Minibinder design against a Sandaracinus amylolyticus protein

The target was a pyridoxamine 5'-phosphate oxidase N-terminal domain-containing protein from Sandaracinus amylolyticus. The site lay mostly across its beta strands, with neighbouring loops and helices at the edges.

Target sequence: MLSAELVDVLESGPSMLIATRDAQRMPECTRAVGVVVRGPARVTIFVPRAVGARAVANLAVEPRIALTFSRPHDHRTYQLKGTTTAVRDASDDERAIVESYRASFAVALDVVGIPRRVTMRVSTWPAVAIDLDVTDVFEQTPGPAAGARLS

Starting 63-residue minibinder: MSDYEKDVEENIILKMVKLIKKLRKKYSPKKTKKIVKKIAKKKGLEFLFRKVKLMGFFPEDDE

A model of the two together, with the target as the first chain:
């Protein structure tokens, strides 16, 4: 389900957003600050606890979640949809993932003219970890294939 | 708001989500989608509207 090309973009320090909904289907959208592949259809998403609190709270009533991520220099974009299986505090061992993401994101944005010092101010910790089963993958790179289901 | 947020596509998406939330206070989900789609067309942002739609922000699309 998670192709090598998708994983390359995911690990390149991409711009990342999650989408959740409450019981009335009111949307919430917030930045993700890390993702790790756990298996062929399984990822963990990291979200800052304070700024992400509304989006994360929705998962108790609607476990469906979307993640969109885009590589800044060429706009290569994917969207994942999945079902949340756990919401927990990110562990001390997982802090390195979140910190590595911020460093990679800072490098990726520097390429397009944003100074690294700006990006390194993004709040990443403490974080919530969202474990999910990936159910759908979509192409979202601008162009004729945008919106196509890949798996 | 950081400087990177001003220039990246995610800021436009976040603005669109804020608009959806605001309109949902006044209008049905279906009417909200129509209004947001019309605004996106007017601004040349149809691509981003389709991305936001795929993210599941319009309840009628769950069918």
């Amino acid at each position: 389900m998670l192709s090598a090309e998708l994983v390359d973009v995911l690990e390149s320090g991409p711009s990342m957003l999650i989408a959740t909904r409450d019981a009335q289907r009111m949307p919430e959208c917030t930045r993700a600050v890390g993702v790790v592949v756990r298996g062929p259809a399984r990822v963990t998403i990291f979200v800052p606890r304070a700024v992400g609190a509304r989006a994360v709270a929705n998962l108790a009533v609607e476990p469906r979640i979307a993640l969109t991520f885009s590589r800044p220099h060429d706009h290569r974009t994917y969207q994942l949809k999945g079902t949340t299986t756990a919401v927990r505090d990110a562990s001390d061992d997982e802090r390195a993932i979140v910190e590595s993401y911020r460093a990679s994101f800072a490098v990726a944005l520097d390429v397009v003219g944003i100074p690294r010092r700006v990006t390194m101010r993004v709040s990443t910790w403490p974080a919530v970890a969202i474990d999910l089963d990936v159910t759908d993958v979509f192409e979202q790179t601008p162009g004729p294939a945008a919106g196509a289901r890949l798996s | 708001m950081s400087d990177y947020e001003k220039d990246v596509e995610e800021n436009i998406i976040l603005k669109m989500v804020k608009l959806i939330k605001k309109l949902r206070k006044k209008y049905s989900p279906k009417k909200t989608k129509k209004i947001v789609k019309k605004i996106a067309k007017k601004k040349g942002l149809e691509f981003l509207f389709r991305k936001v739609k795929l993210m599941g922000f319009f309840p009628e699309d769950d069918e």

The binder presented its second helix, its fourth helix and the loop that follows to this surface. Each round altered the current lead, initially the starting design, and was compared with it. All structures and effects described here were predicted by computation and assessed at the interface, not measured.

Round 1. I13F/R24D was predicted to bind far more weakly. Binder Ile13 had rested on target Leu17, while binder Arg24 had lain against target Met26 and hydrogen-bonded to the backbone of target Gln24 and Arg25. The variant had no reliable pose, and the blame could not be divided between the substitutions.

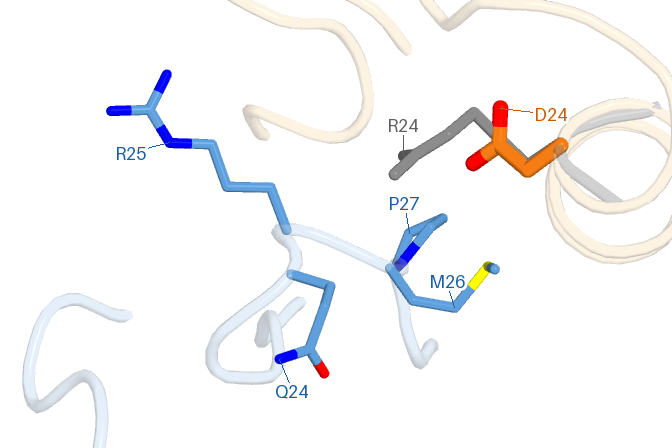
R24D overlaid on the earlier pose near target Gln24, Arg25 and Met26, with the old side chain gray, the new one orange and target residues blue. Each close-up shows one of several predicted models, with close polar atoms joined by dashes; a bond that most other predictions lack is treated as absent in the text.

Round 2. I13L/F57L left computed binding about level, and the lead was unchanged. Leucine at binder position 13 still met target Leu17. In the binder's loop, Leu57 kept the phenylalanine's contacts with target Ala19 and Pro27 but lost Cys29, suggesting that this patch did not require an aromatic ring.

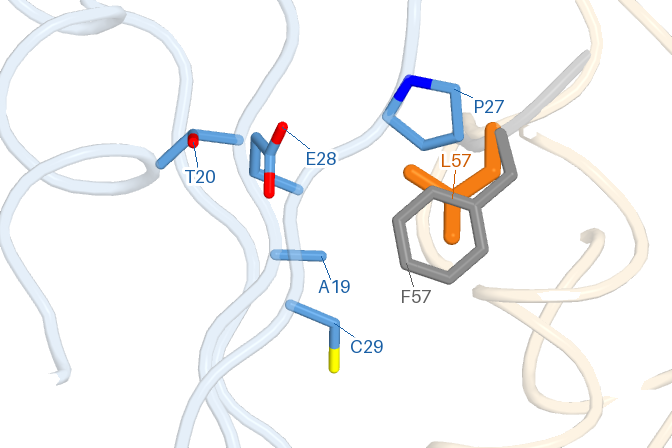
F57L with target Ala19, Pro27 and Cys29.

Round 3. M55E/G56P was expected to hurt binding. In the binder's loop, Met55 had touched target Ala19 and Thr68, and the backbone at positions 55 and 56 had hydrogen-bonded to target Gln79 and Arg21, respectively. A partly buried charge or a proline-stiffened backbone could each be costly, but no trustworthy pose emerged to distinguish them.

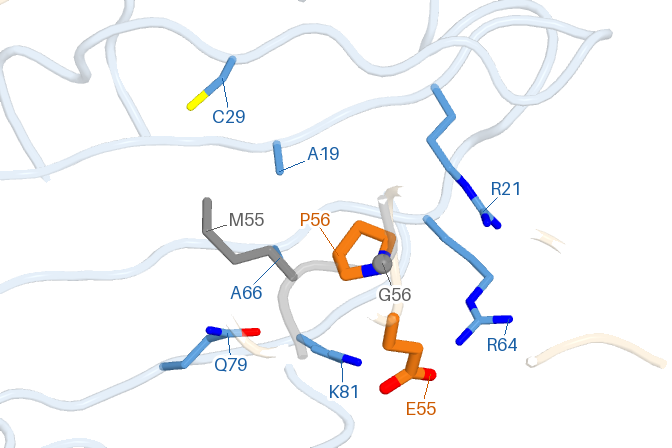
M55E/G56P overlaid on the earlier pose near target Ala19, Arg21 and Gln79.

Round 4. F47Y made no real difference to computed binding and was not kept. Phe47, on the binder's fourth helix, had no consistent target contact, and the tyrosine only grazed target Pro142.

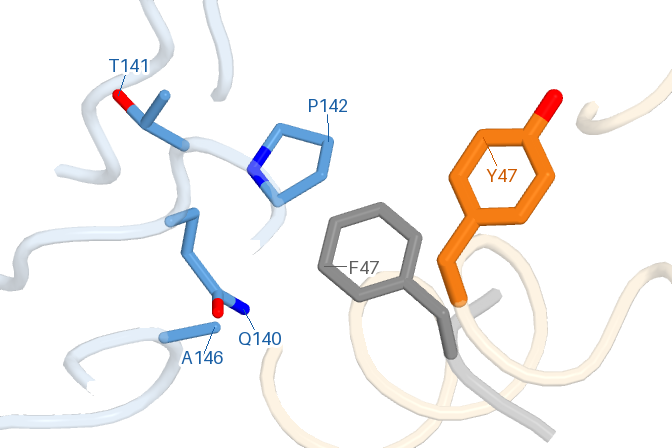
F47Y with target Gln140, Pro142 and Ala146.

Round 5. K21F was predicted to destabilize the complex severely. Lys21, on the binder's second helix, had lain over target Met26 and Pro27 and formed a salt bridge with Glu28, despite the like charge of target Arg54 nearby. The variant could not be placed with confidence. Phenylalanine cannot pair with a carboxylate, so the lost salt bridge was a plausible cause, although ring bulk may have contributed.

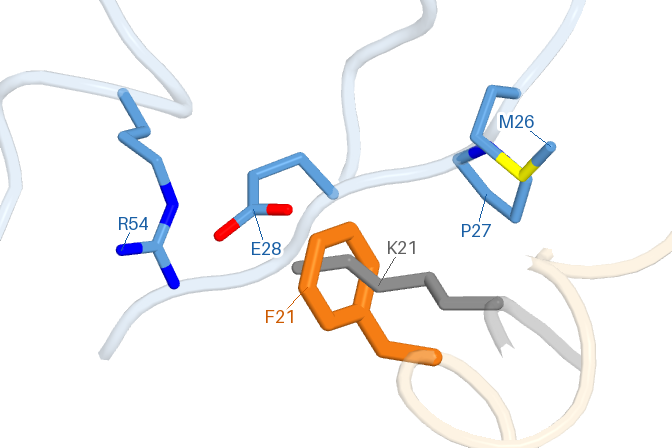
K21F with target Met26, Pro27, Glu28 and Arg54.

Round 6. With S2D, computed binding stayed much the same, and so did the lead. Neither serine nor aspartate at the binder's N-terminal end held a lasting contact with the target.

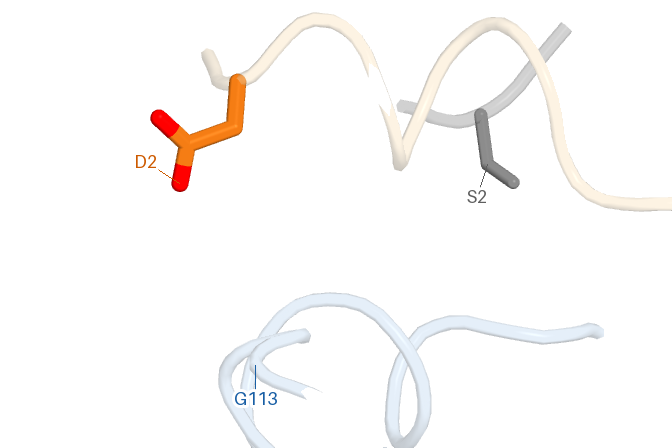
S2D near target Gly113, with the old binder overlaid on the new pose.

Round 7. R24K was expected to be a weaker binder. The lysine still met target Met26 and the Arg25 backbone, but lost the hydrogen bond to the Gln24 backbone. Elsewhere, binder Leu54 slipped off target Gln79 and Gln140, and binder Met55 off Thr68. New contacts did not compensate: binder Arg50 reached target Ala146, and the backbones of binder Lys51 and Gly56 bonded to target Gln79 and Arg25, respectively.

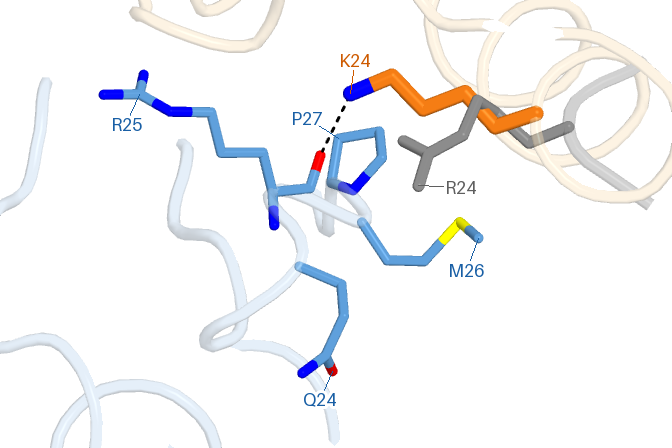
R24K with target Gln24, Arg25 and Met26.

Round 8. R24N was predicted to bind about as tightly as the current lead, which stayed in place. The asparagine kept the contact with target Met26 but made no hydrogen bond to the target backbone. Binder Leu54 and Met55 lost the same contacts as with lysine, while binder Glu10 and Arg50 gained hydrogen bonds to target Met16 and Gln140, respectively. Those gains may have offset the losses, since the local contacts did not explain why asparagine fared better than lysine.

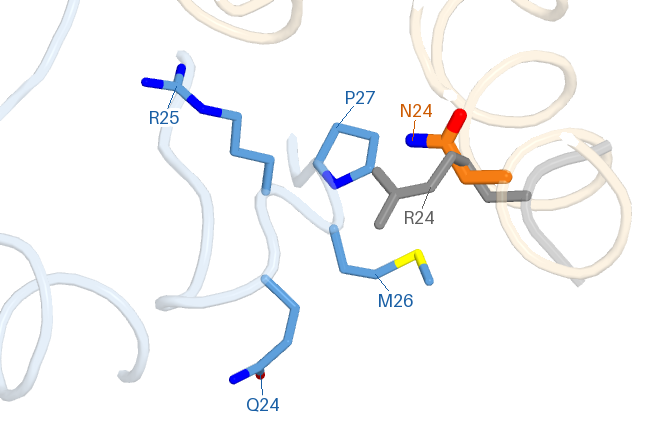
R24N with target Gln24, Arg25 and Met26.

Round 9. K21F/L54M sent computed binding sharply down, with no dependable pose. Leu54, on the binder's fourth helix, had nestled among target Gln79, Lys81, Phe138 and Gln140. Since K21F had been similarly damaging alone, little could be learned about the methionine.

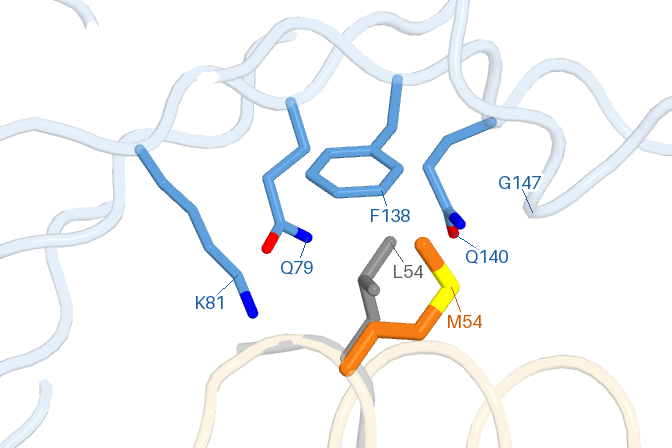
L54M overlaid on the earlier pose near target Gln79, Lys81, Phe138 and Gln140.

Round 10. M55A was expected neither to help nor to hurt, and was set aside. The alanine only brushed target Ala19 and its neighbours, and binder Phe57 lost target Cys29. Meanwhile binder Lys51 gained packing with target Thr77 and a backbone hydrogen bond to Gln79, perhaps making up for the missing methionine.

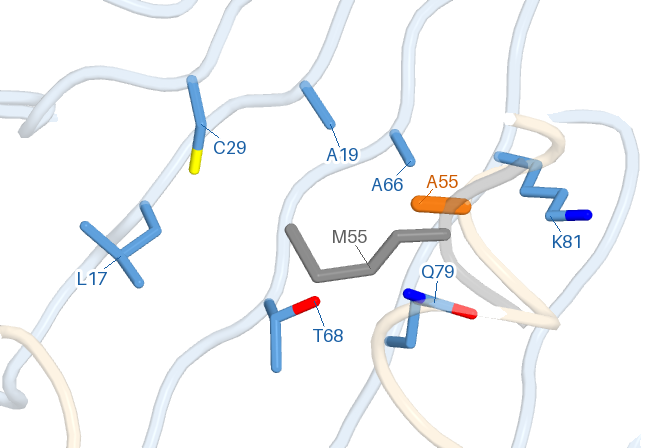
M55A with target Ala19, Thr68 and Gln79.

Round 11. K51I was predicted to bind far more tightly and became the current lead. Like the lysine, this fourth-helix isoleucine leaned on target Gln140, and its backbone now hydrogen-bonded to Gln79. Binder Arg50 settled against target Ala146 and Gly147, and Gly56 bonded to target Arg25, while binder Tyr4, Glu10 and Leu54 lost some packing. Similar backbone bonds had appeared in round 7 without benefit, so the gain more likely came from fitting a branched hydrophobic side chain against the target's strands in place of a flexible, charged one.

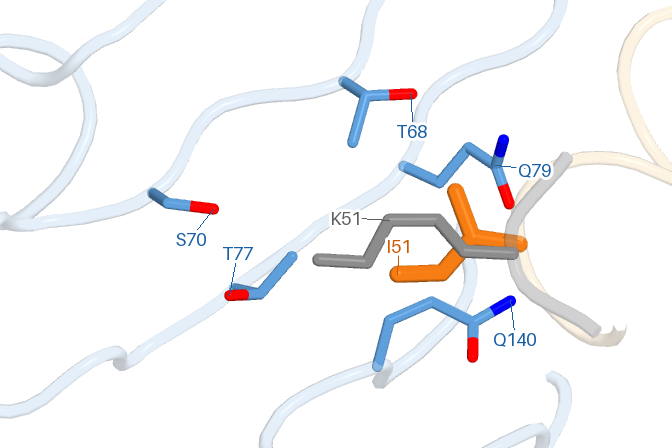
K51I with target Thr68, Thr77, Gln79 and Gln140.

Round 12. V17L/R24F was expected to hurt binding badly. Binder Val17 had sat on target Pro27 and Cys29, and binder Arg24 had engaged target Met26 and the Gln24 backbone. Leucine might have crowded the valine's niche, and a phenyl ring cannot replace arginine's hydrogen bond, but the pose was too uncertain to confirm either idea.

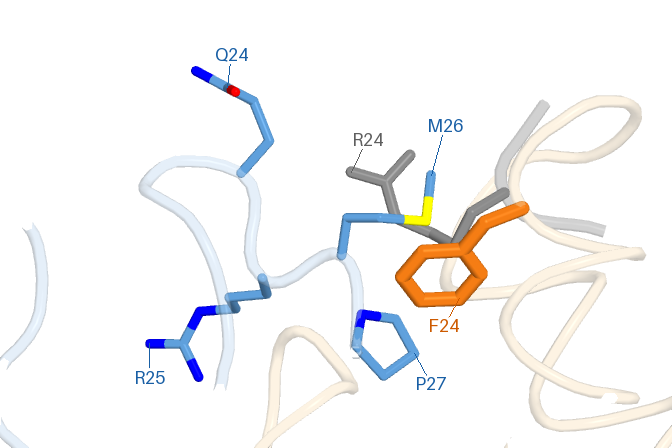
R24F with target Gln24, Arg25 and Met26.

Round 13. For R24N/F58D, computed binding went steeply down. Binder Asn24 again kept only its contact with target Met26. In the binder's loop, Phe58 had grazed target Arg25, whereas the aspartate found no stable partner. Binder Phe57 also lost target Arg21, although Asp62 gained a salt bridge to it. R24N had been neutral on the earlier lead, so suspicion fell on F58D, which was never tested alone.

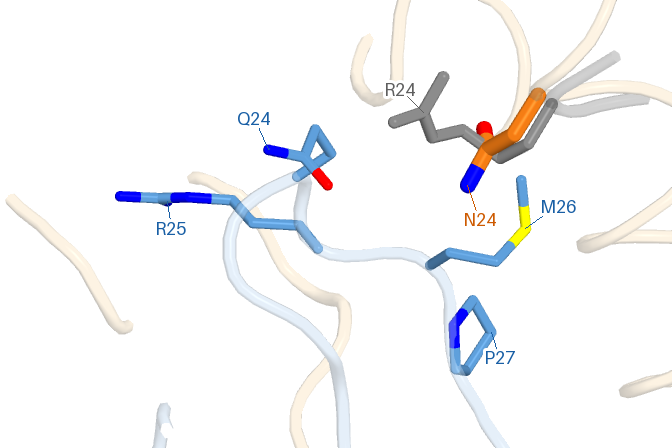
R24N with target Gln24, Arg25, Met26 and Pro27.

Round 14. S2T/I51V was predicted to bind more weakly. Binder position 2 remained clear of the target, and Val51 preserved the interactions with target Gln79 and Gln140. Binder Arg50 lost target Gly147, while binder Phe47 and Met55 gained packing. The likelier cause was that valine, one carbon smaller, filled the space less well, though this round did not isolate it.

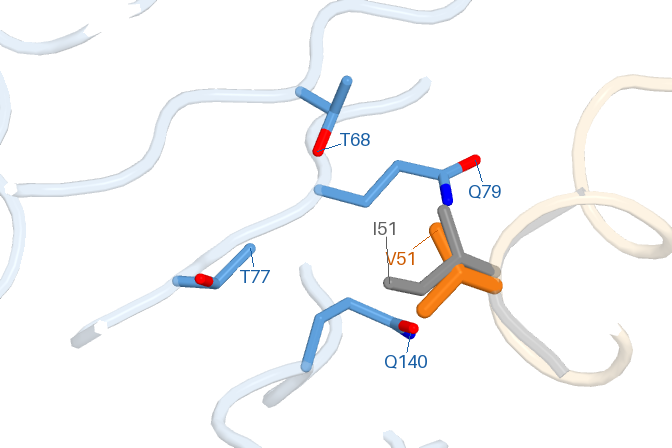
I51V with target Thr68, Thr77, Gln79 and Gln140.

Round 15. Y4F/K21E was expected to be a much weaker binder and gave no convincing pose. Tyr4, on the binder's first helix, had touched target Val118, Thr119 and Val122. Glutamate at binder position 21 would put a negative charge beside target Glu28, the lysine's former partner. That repulsion was a reasonable suspect, though a contribution from Y4F remained possible.

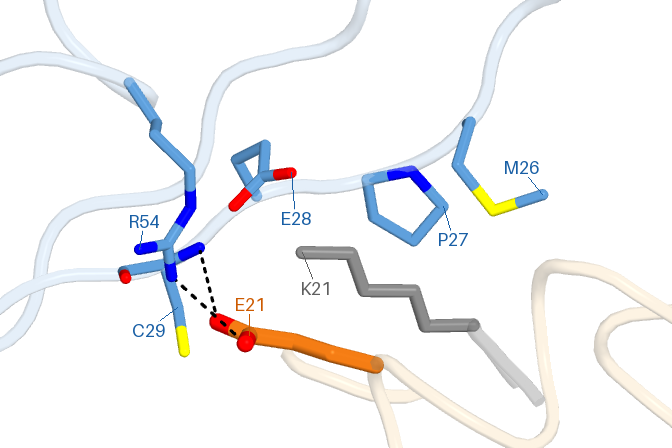
K21E with target Pro27, Glu28 and Arg54.

Round 16. I13F/K21V was predicted to destabilize the complex greatly, and its pose was unresolved. Valine could not reproduce the lysine's salt bridge to target Glu28, and phenylalanine may have been too large where binder Ile13 had met target Leu17. Both positions had figured in earlier large losses, so either could have been responsible.

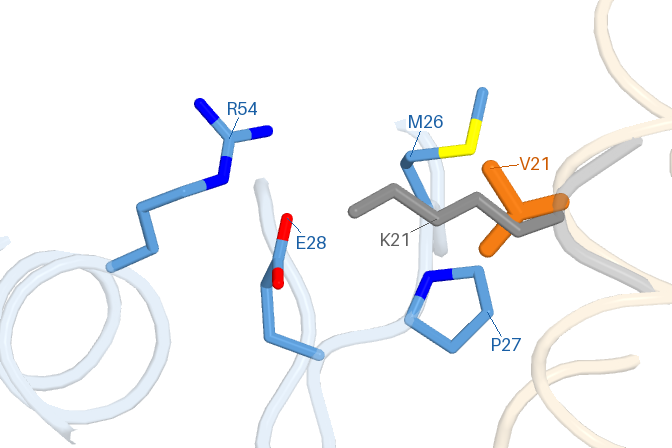
K21V with target Pro27, Glu28 and Arg54.

Round 17. I20L/D62S left computed binding essentially unchanged and was not adopted. Leucine on the binder's second helix covered target Pro27 as isoleucine had. In the tail, serine exchanged the aspartate's salt bridge with target Arg25 for a hydrogen bond, apparently an adequate substitute. Binder Arg50 lost its contact with target Gly147.

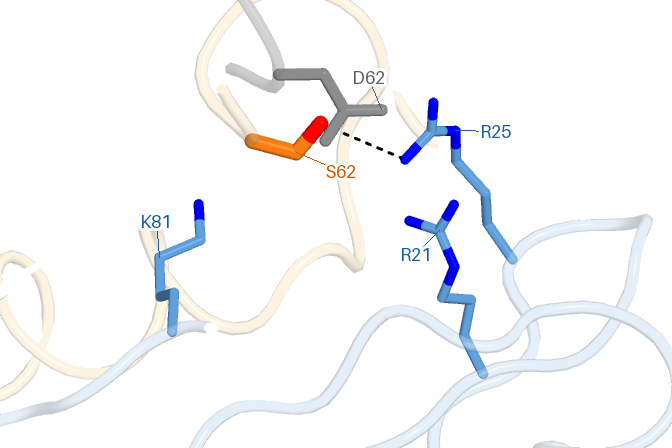
D62S with target Arg21, Arg25 and Lys81.

Round 18. F47H/E63D was predicted to stabilize the complex and became the current lead. Binder His47 only skimmed target Pro142, and the terminal Asp63, like the glutamate, made no persistent contact. The gains lay elsewhere: binder Glu10 packed against target Leu17, binder Met55 reached Cys29, and binder Asp62 formed a salt bridge with target Arg21. The effect therefore seemed indirect and could not be assigned to either substitution.

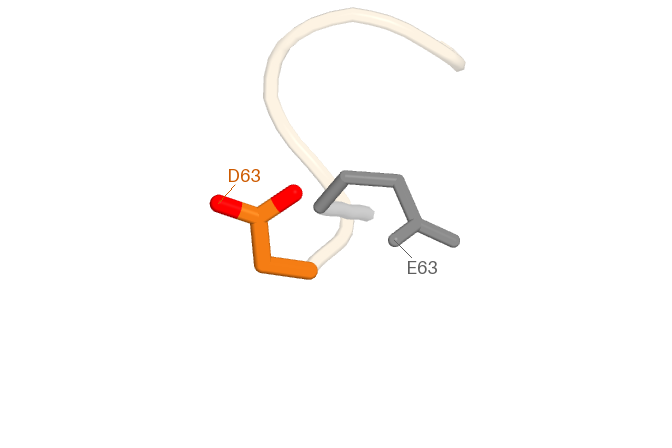
E63D, with no target residue close enough to be drawn.

Round 19. With F57Y, computed binding held roughly steady, so the current lead remained. The tyrosine stayed on target Pro27, traded Ala19 for target Arg21, and hydrogen-bonded to the Glu28 backbone. The new bond may simply have balanced the altered packing and the cost of taking a hydroxyl out of water.

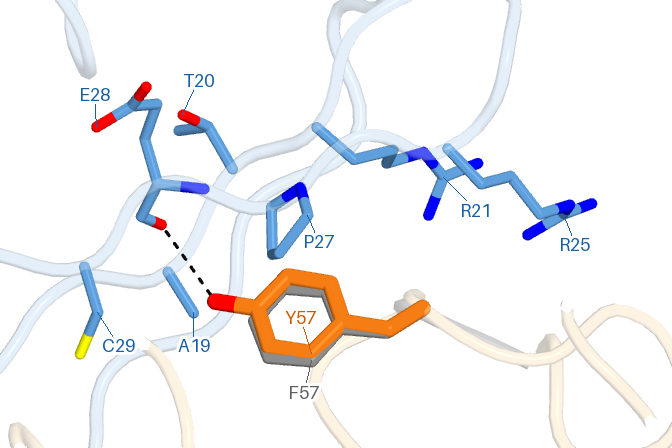
F57Y with target Ala19, Arg21, Pro27 and Glu28.

The best design was the lead from round 18, carrying F47H/K51I/E63D. It had a confidently modelled interface and was predicted to bind far more tightly than the starting design.

Final sequence: MSDYEKDVEENIILKMVKLIKKLRKKYSPKKTKKIVKKIAKKKGLEHLFRIVKLMGFFPEDDD

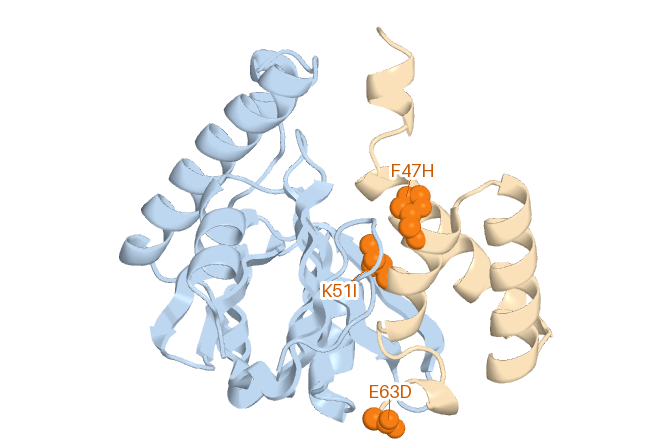
The final complex, with the target pale blue, the binder pale orange and the side chains changed by F47H/K51I/E63D as orange spheres.

For this target, the predictions favored a binder that covered the strand surface with aliphatic side chains and placed charges around it. On the second helix, binder Ile13, Leu14, Val17 and Ile20 covered target Leu17, Pro27 and Cys29, with leucine tolerated at positions 13 and 20. Binder Glu10 paired with target Arg31, and binder Lys21 with target Glu28. Every variant lacking that lysine fared far worse. At binder position 24, arginine or asparagine was acceptable, but lysine was disfavored.

On the fourth helix, the clearest preference was for isoleucine at position 51, against target Thr68 and Gln140, with binder Arg50 and Leu54 packing alongside. His47 and Asp63 were favored as a pair. In the binder's loop, position 55 accepted methionine or alanine, Gly56 supplied backbone hydrogen bonds, position 57 took phenylalanine, tyrosine or leucine, and position 62 took aspartate or serine beside target Arg25.

Beyond keeping binder Lys21, the predictions argued for caution with I13F, V17L, R24D, R24F, I51V, M55E, G56P and F58D, although each of these was seen only alongside another substitution.